Review of a minibinder against a Sphingomonadales DUF1828 domain-containing protein

Target sequence: MDWQEIRQALCDARGFKPVHDGHSVRTDTMMPSGAVIRVHIQLRDGRLSIHDNGAAFDELARHGGELKSSGGVKRMLAETDFQLMPTGEIFRHDIDPAQVGVGVALVADASLRAATFMLAHAKVKTGLPLDVRLKNSMLTRYPAGRADFKVDGKARLQKFDFGLQTENEIIVLDAVSPDLSSVNAAIVKSLDAKQAPEIHARPILVYDDDQDHWPADAMNLLAMAGERVSFRSLDEGQFRLAA

Starting design, 94 residues: GDDDQEFVQSAALFLMQLYLYLMSDDGDGGDSDDYYDVIDKMLDAFDALEDYLYGDDDDEDDEDKLKKFKKDYDELVDAVKKYDSDFVEDFFDN

Predicted complex (target, then binder):
Amino acid sequence: MDWQEIRQALCDARGFKPVHDGHSVRTDTMMPSGAVIRVHIQLRDGRLSIHDNGAAFDELARHGGELKSSGGVKRMLAETDFQLMPTGEIFRHDIDPAQVGVGVALVADASLRAATFMLAHAKVKTGLPLDVRLKNSMLTRYPAGRADFKVDGKARLQKFDFGLQTENEIIVLDAVSPDLSSVNAAIVKSLDAKQAPEIHARPILVYDDDQDHWPADAMNLLAMAGERVSFRSLDEGQFRLAA
Amino acid sequence: GDDDQEFVQSAALFLMQLYLYLMSDDGDGGDSDDYYDVIDKMLDAFDALEDYLYGDDDDEDDEDKLKKFKKDYDELVDAVKKYDSDFVEDFFDN
């Protein structure tokens, strides 16, 4: 093995791959769950924006955690010049491309710090998370569907909790919690999928009004994405994805 | 009332479409300083929206929170017009 082979192996370990809005890269940072953080690198006007693709909030969700508000984590991130976006991504903007390696490391660290902070302050819900229950229910009822279904939206590659290809459309489902970050993310994702003219996406947002308290205004916002359905109605078969 | 609900829904849609636009290739058309000003104002508007929708109900004045949201939203729309007037025109024409 020579130095060129070693160099190539280091590059390959990063899993550098194109995404809609730039490239993603694997970092050396792991969340408490063992999930490896991938960051997304965007190029704008010769400068980089790097973000965690919502990895910190994904980690919170994996532990069944809920936050009452994002104010504390926003303040903690702002102290070190990171922004929490309305859909849960942690961003660092205006990075010199020559500093991309440092930028990647800093965003991965910020994501882990944010996840750790949120887990320390979150209330843990009893029972399985809604997204897990949704996937289990839908895979049982619709074996032709797939969990973690990816859709090329107009602006971004989007991932839904469940997807089912029919003759006429791609039905995609996402579990939504009542916090504004989850609502924003669900609406943006659904709009992006519906605006992609090459696909016929039908997003359906799934809420659990048995376990969650849904403010009326939050539920009204959710309707902007299109269809919304209670988990009970879907799980019990009153609402059917396909005839 | 009904006018306030209609405003909040329209403004929230603008915010979400704006975010999607800014994160897309289509959003890479304007001046960098204007772009970051739009980002900052968008985050301020989202924060004001969150405070209005989820803030402490015991406190007196949803009206004051809505006024702040309207102010932050109007400043954002002005910033977006400076960055990319076509986005604003397209949104309000549809």
């Amino acid at each position: 093995m020579d130095w060129q082979e070693i160099r190539q192996a280091l590059c390959d370990a990063r899993g550098f791959k194109p995404v809609h809005d730039g490239h993603s890269v694997r970092t050396d940072t792991m969340m408490p769950s063992g999930a490896v953080i991938r960051v997304h690198i965007q190029l704008r006007d010769g400068r980089l924006s790097i973000h965690d693709n919502g990895a910190a909030f994904d980690e919170l969700a994996r532990h069944g955690g809920e936050l009452k508000s994002s104010g504390g984590v926003k303040r903690m991130l702002a102290e070190t010049d990171f922004q929490l976006m309305p859909t849960g991504e942690i961003f660092r903007h205006d990075i010199d491309p020559a500093q991309v390696g440092v930028g990647v490391a800093l965003v991965a660290d910020a994501s882990l710090r944010a996840a750790t902070f949120m887990l320390a302050h979150a209330k843990v819900k009893t029972g399985l998370p809604l997204d897990v229950r949704l996937k289990n229910s839908m895979l049982t009822r619709y074996p032709a569907g797939r969990a973690d279904f990816k859709v090329d939206g107009k602006a971004r590659l989007q991932k839904f909790d469940f997807g089912l290809q029919t003759e006429n459309e791609i039905i995609v489902l996402d579990a939504v919690s009542p916090d504004l970050s989850s609502v924003n993310a669900a609406i943006v994702k659904s709009l992006d999928a519906k605006q992609a003219p090459e696909i016929h996406a039908r997003p359906i947002l799934v809420y659990d009004d048995d376990q969650d308290h849904w403010p009326a205004d939050a539920m009204n916002l959710l309707a902007m994405a299109g269809e919304r359905v209670s988990f009970r109605s879907l799980d019990e078969g009153q609402f059917r994805l396909a005839a | 009332g009904d006018d306030d609900q209609e405003f909040v829904q329209s403004a929230a849609l603008f915010l979400m479409q704006l975010y999607l636009y800014l994160m897309s290739d289509d959003g890479d058309g304007g001046d960098s300083d204007d772009y970051y000003d739009v980002i900052d104002k968008m985050l301020d508007a989202f924060d004001a929206l969150e405070d209005y929708l989820y803030g402490d109900d015991d406190d007196e004045d949803d009206e004051d929170k809505l006024k702040k949201f309207k102010k932050d939203y109007d400043e954002l729309v002005d910033a977006v017009k400076k960055y990319d007037s076509d986005f604003v025109e397209d949104f309000f024409d549809n």

The starting design met the target mainly through two helices. In helix 1, M16 and L20 lay along the target helix running through N184, V188 and D192, while Y19 reached the target's M85 to E89 stretch. Helix 2 ran from the target's R44 and D45, past Q83, P86 and K74, to the loops holding P178 and P215. All structures and outcomes here are model predictions, and none has been tested experimentally.

Variant 1. The verdict on L20A+E50H was greatly reduced predicted binding, and the complex could not be modelled reliably. Binder L20 had rested against target D192, and binder E50 had formed a salt bridge with target K74 beside L180. Alanine offers less surface and histidine lacks the negative charge, so either could have been responsible.

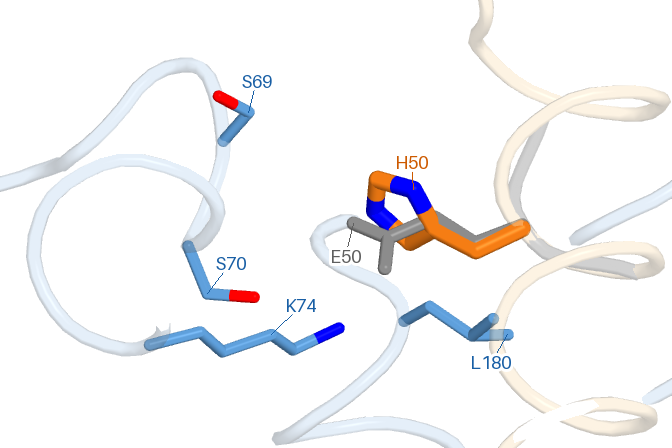
E50H laid onto the earlier pose near target S69, S70, K74 and L180, with the old side chain gray, the new one orange and target residues blue. Dashes in these pictures mark polar contacts in a single prediction; the text counts only contacts that most of the models share.

Variant 2. Predicted affinity following A12L+L20M fell sharply from the running best, still the starting design. These helix 1 positions had touched target M224 and D192 respectively, and no dependable pose remained. Both stayed hydrophobic, so shape may have been the problem, perhaps crowding by the larger leucine.

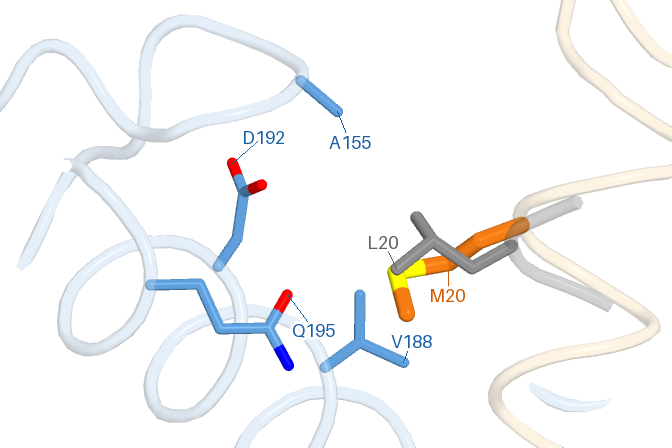
L20M with target A155, V188, D192 and Q195.

Variant 3. My read on L13V+Y36R was a probable loss in predicted affinity. Binder V13 still met target M224, and R36 in helix 2 still met target H93. Binder L22 and Y35 even gained hydrogen bonds with target R44, so the contacts did not explain the loss.

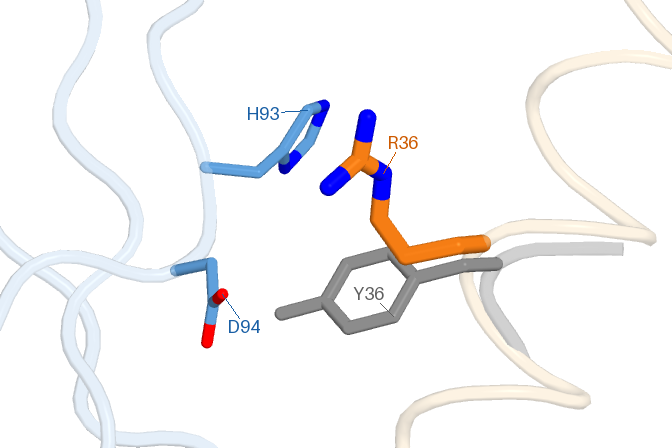
Y36R with target H93 and D94.

Variant 4. For M16Y+D25L, the verdict was improved predicted binding. Binder Y16 kept methionine's contacts with target N184, I187 and V188, reached M224 and added a hydrogen bond to N184. A ring with a polar tip plausibly suited this mixed surface, though the pair was not separated. Binder L25 only grazed target R44, which lost its salt bridge with binder D28. Both changes were carried forward.

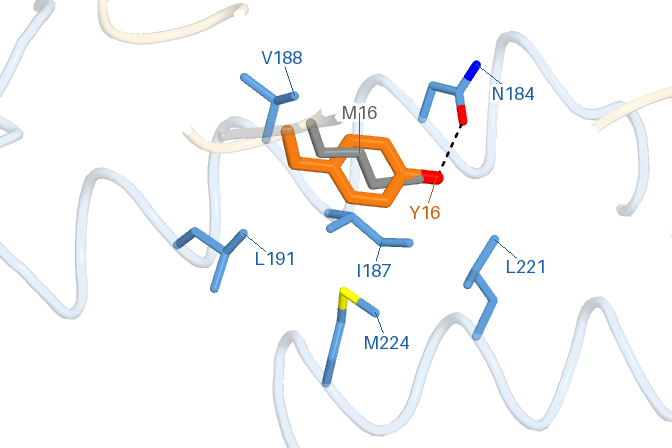
M16Y with target N184, I187, V188, L191, L221 and M224.

Variant 5. Modelled affinity dropped steeply after F46R, leaving no credible placement of the binder. F46, in helix 2, had lain against target P86 and N184. Aromatic rings stack well on proline, and a charged, flexible arginine was presumably a poor substitute.

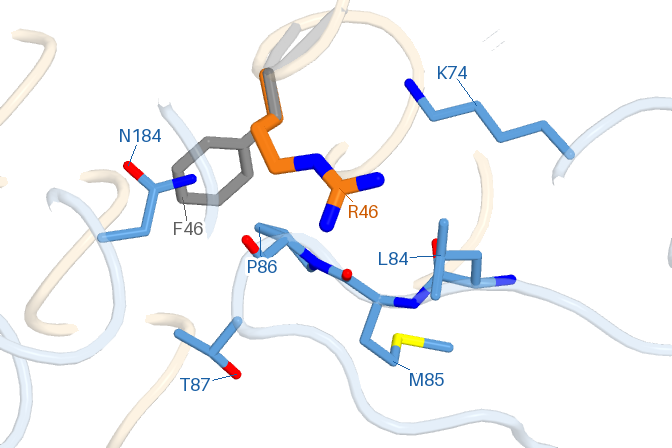
F46R laid onto the earlier pose near target K74, M85, P86 and N184.

Variant 6. I read Y19F as a large predicted loss in affinity. Binder Y19 had hydrogen-bonded to target T87 and E89 while touching M85, P86, T87 and V188. Phenylalanine kept only V188, and binder S32 and Y35 lost contacts with target D45 and R44. Since only a hydroxyl was removed, it probably anchored the ring.

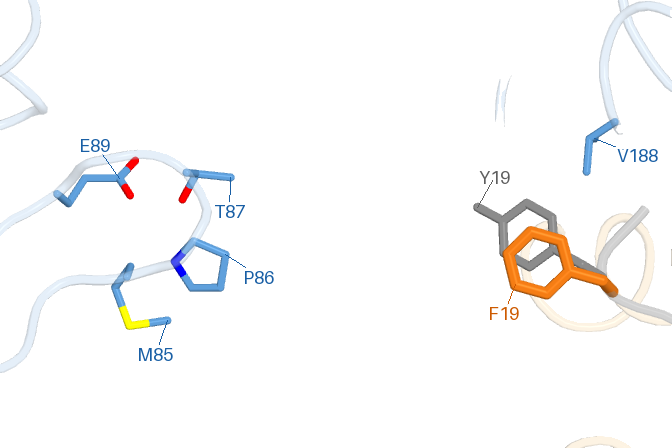
Y19F with target M85, P86, T87, E89 and V188.

Variant 7. The verdict on L43V was much weaker predicted binding. From helix 2, leucine had spanned target Q83, M85 and P86, whereas valine reached only Q83. Binder Y16 also lost target V188, although binder E50 gained target S69. Valine was apparently too short to cover the nonpolar patch.

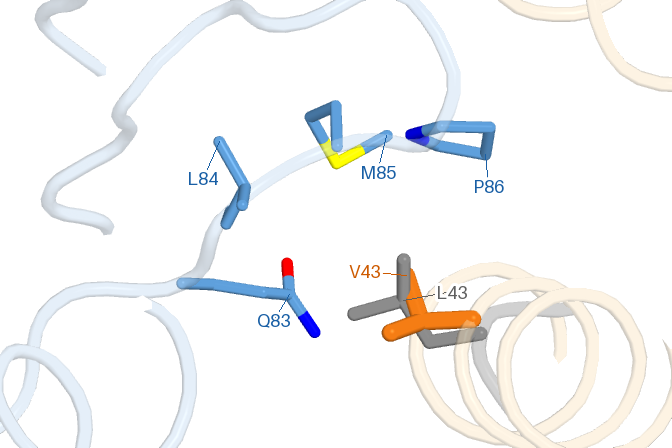
L43V with target Q83, L84, M85 and P86.

Variant 8. With L53I, predicted affinity rose above the running best. Leucine, late in helix 2, had touched only target D217, while isoleucine also met A218 and L221. Branching nearer the backbone seemed to fit this target helix better, despite a lost contact between binder S32 and target D45. The change was kept.

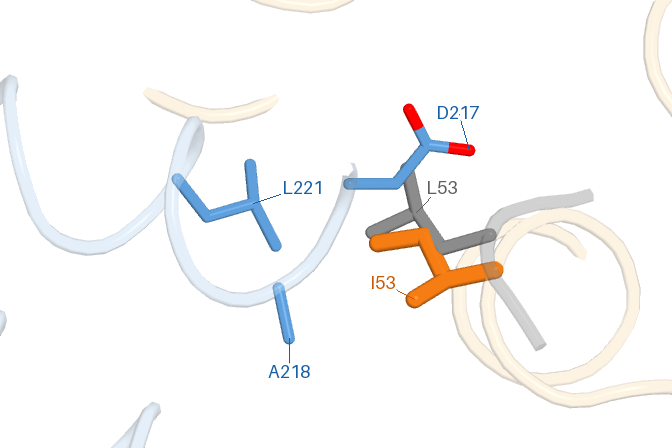
L53I with target D217, A218 and L221.

Variant 9. My reading of D40N+L49V was a likely decline in predicted affinity. Binder N40 preserved the hydrogen bond to target Q83, but V49 lost leucine's faint contact with target L221. The neutral amide may have bonded more weakly, or valine may have supported helix 2 less well.

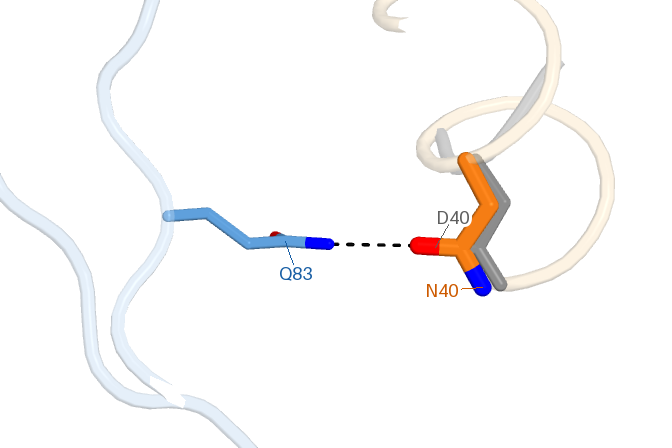
D40N with target Q83.

Variant 10. The verdict on M23L+Y52R was stronger predicted binding. At the end of helix 1, position 23 traded target F91 for contact with R156, including a backbone hydrogen bond. Binder R52 made no lasting contact, where tyrosine had brushed target D217. Binder L20, D47 and Y54 also gained contacts with target L191, K74 and D179, respectively. The interface may have settled more closely, though neither change could be credited alone. Both were carried forward.

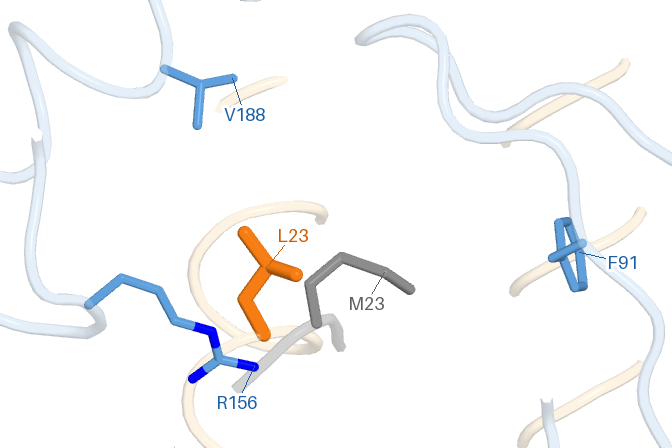
M23L with target F91, R156 and V188.

Variant 11. Computed affinity following E50R+Y54F fell far below the running best, and the binder's position became uncertain. Binder E50 had been hydrogen-bonding to target S70 as well as pairing with K74, and binder Y54 had bonded to the backbone of target P178. Arginine reversed the charge beside a lysine and phenylalanine removed the hydroxyl, plausibly weakening both attachments.

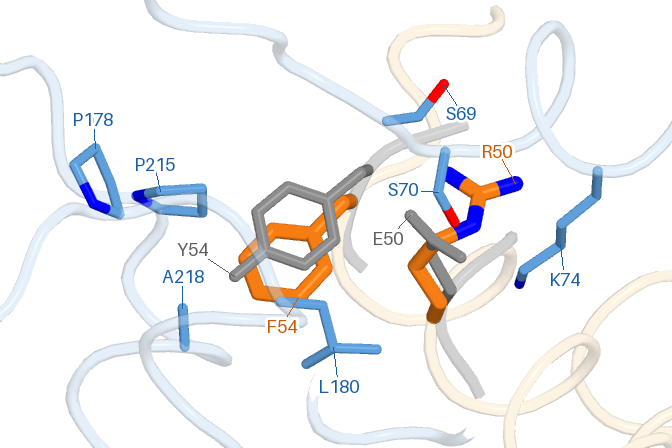
E50R+Y54F laid onto the earlier pose near target S70, K74, P178, L180 and P215.

Variant 12. I took L49D to be a large loss in predicted affinity, with no trustworthy complex. Binder L49 had only skimmed target L221, too little to explain the result. A charge there may have been costly to bury or disturbed the binder's own fold.

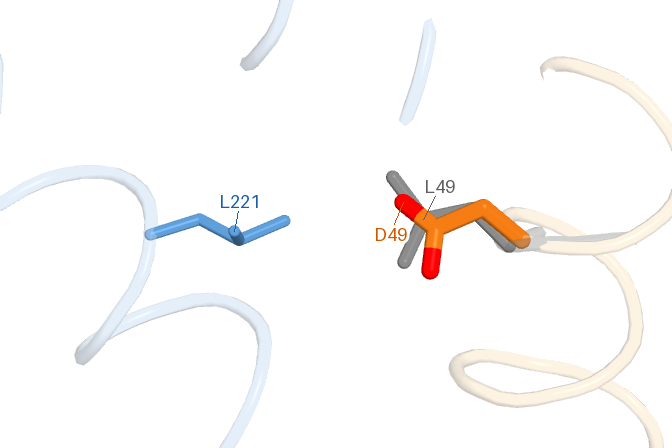
L49D laid onto the earlier pose near target L221.

Variant 13. For S24D, the verdict was essentially unchanged predicted binding. Binder D24 kept serine's contact with target A155 and added a salt bridge to K154. Exposed ion pairs compete with water and often contribute little, which may have applied here. The change was not kept.

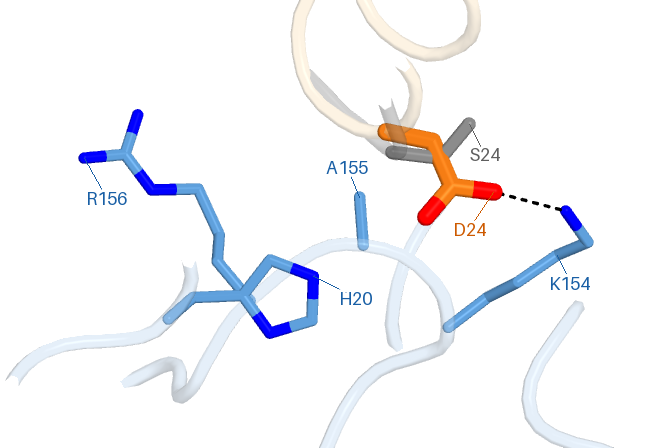
S24D with target H20, K154, A155 and R156.

Variant 14. Predicted affinity after L25D+Y54F stayed about level with the running best. Binder F54 lost the hydrogen bond to target P178 but still touched P178, D179, L180 and P215, and added A218. Restoring D25 came with the return of binder D28's salt bridge to target R44. The hydroxyl at 54 looked dispensable, unless the changes offset each other. Neither was kept.

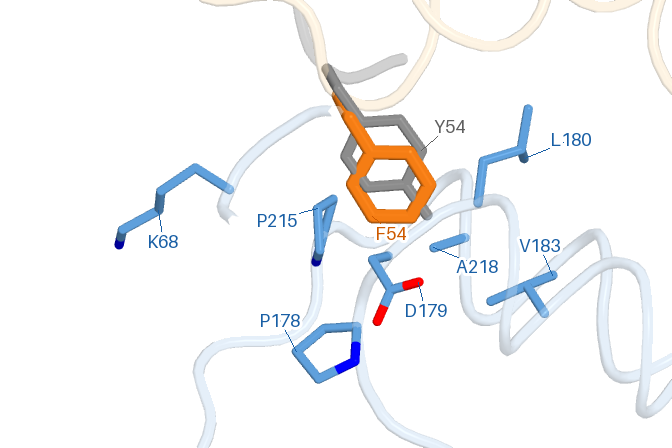
Y54F with target P178, D179, L180, P215 and A218.

Variant 15. My read on E50V+Y54W was a severe predicted loss in affinity, with no convincing pose. Valine could not reproduce binder E50's polar bonds to target S70 and K74, and tryptophan may have been too bulky between target P178 and P215.

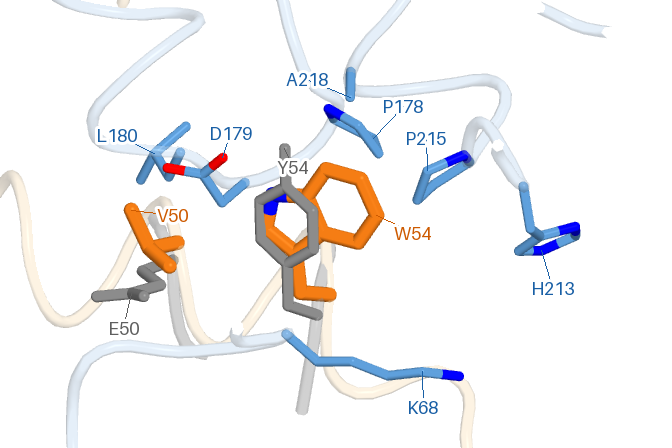
E50V+Y54W laid onto the earlier pose near target P178, D179, L180 and P215.

Variant 16. The verdict on Y16A+Y54F was sharply reduced predicted binding. Binder A16 lost the hydrogen bond to target N184 and only grazed I187, V188 and L191. Binder Y19 and L23 also lost hydrogen bonds to target T87 and R156. F54 made the same contacts as in variant 14, which pointed to the missing ring at 16 as the likelier cause.

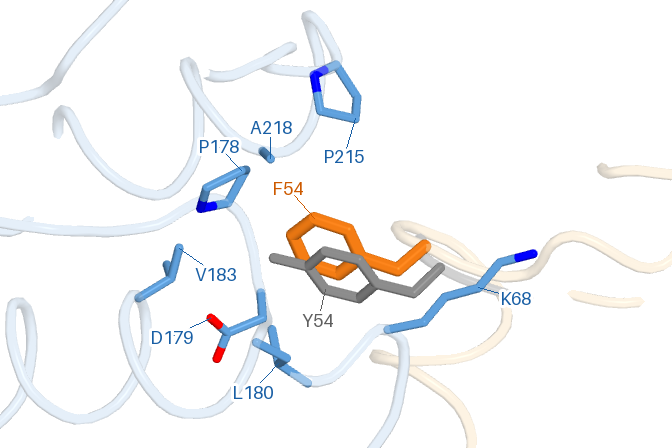
Y54F with target P178, D179, L180, P215 and A218.

Variant 17. Predicted affinity following D47E+E50R decreased from the running best. Binder E47 kept a salt bridge to target K74, but R50 retained only target L180, losing S69, S70 and K74. Binder L23's bond to target R156 and Y54's contact with target D179 went too. Charge reversal was the probable cause, and keeping Y54 or lengthening residue 47 may have made the loss milder than in variant 11.

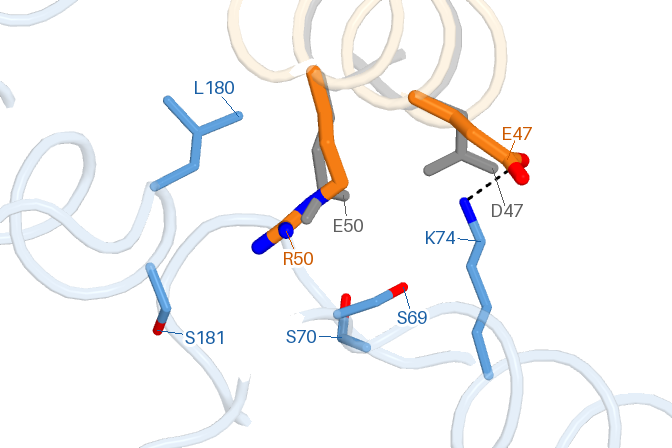
D47E+E50R with target S69, S70, K74, L180 and S181.

The best design was variant 10, carrying M16Y+M23L+D25L+Y52R+L53I. It was predicted to bind far better than the start, and its interface was modelled with confidence.

Final sequence: GDDDQEFVQSAALFLYQLYLYLLSLDGDGGDSDDYYDVIDKMLDAFDALEDRIYGDDDDEDDEDKLKKFKKDYDELVDAVKKYDSDFVEDFFDN

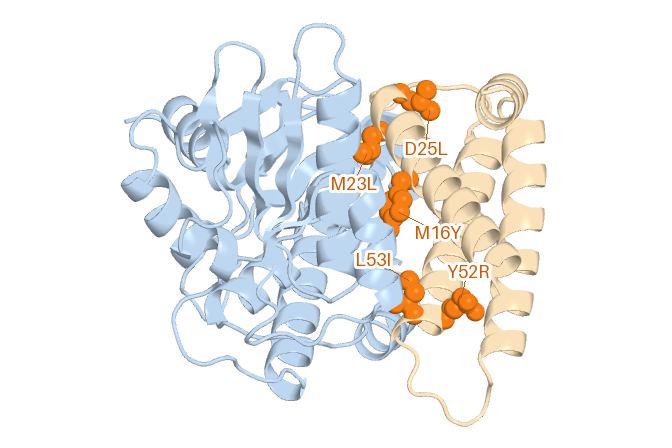
The final complex, with the target pale blue, the binder pale orange and the changed side chains as orange spheres.

On binder helix 1, the predictions favored a large residue such as tyrosine at 16, against target N184, I187 and M224, and tyrosine at 19, with its hydroxyl at target T87. Leucines at 20 and 23 suited the surface from target V188 to R156, though both were tested only in paired changes.

On binder helix 2, they favored leucine at 43 and phenylalanine at 46 around target P86, and isoleucine at 53 against target A218 and L221. They also favored acids at 47 and 50 facing target K74, and tyrosine or possibly phenylalanine at 54 between target P178 and P215. Every variant replacing E50 fared worse, although each carried a second change.

The predictions argued against shortening 16 or 43, removing the hydroxyl at 19, and placing arginine at 46 or aspartate at 49. An extra salt bridge to target K154 offered no evident benefit.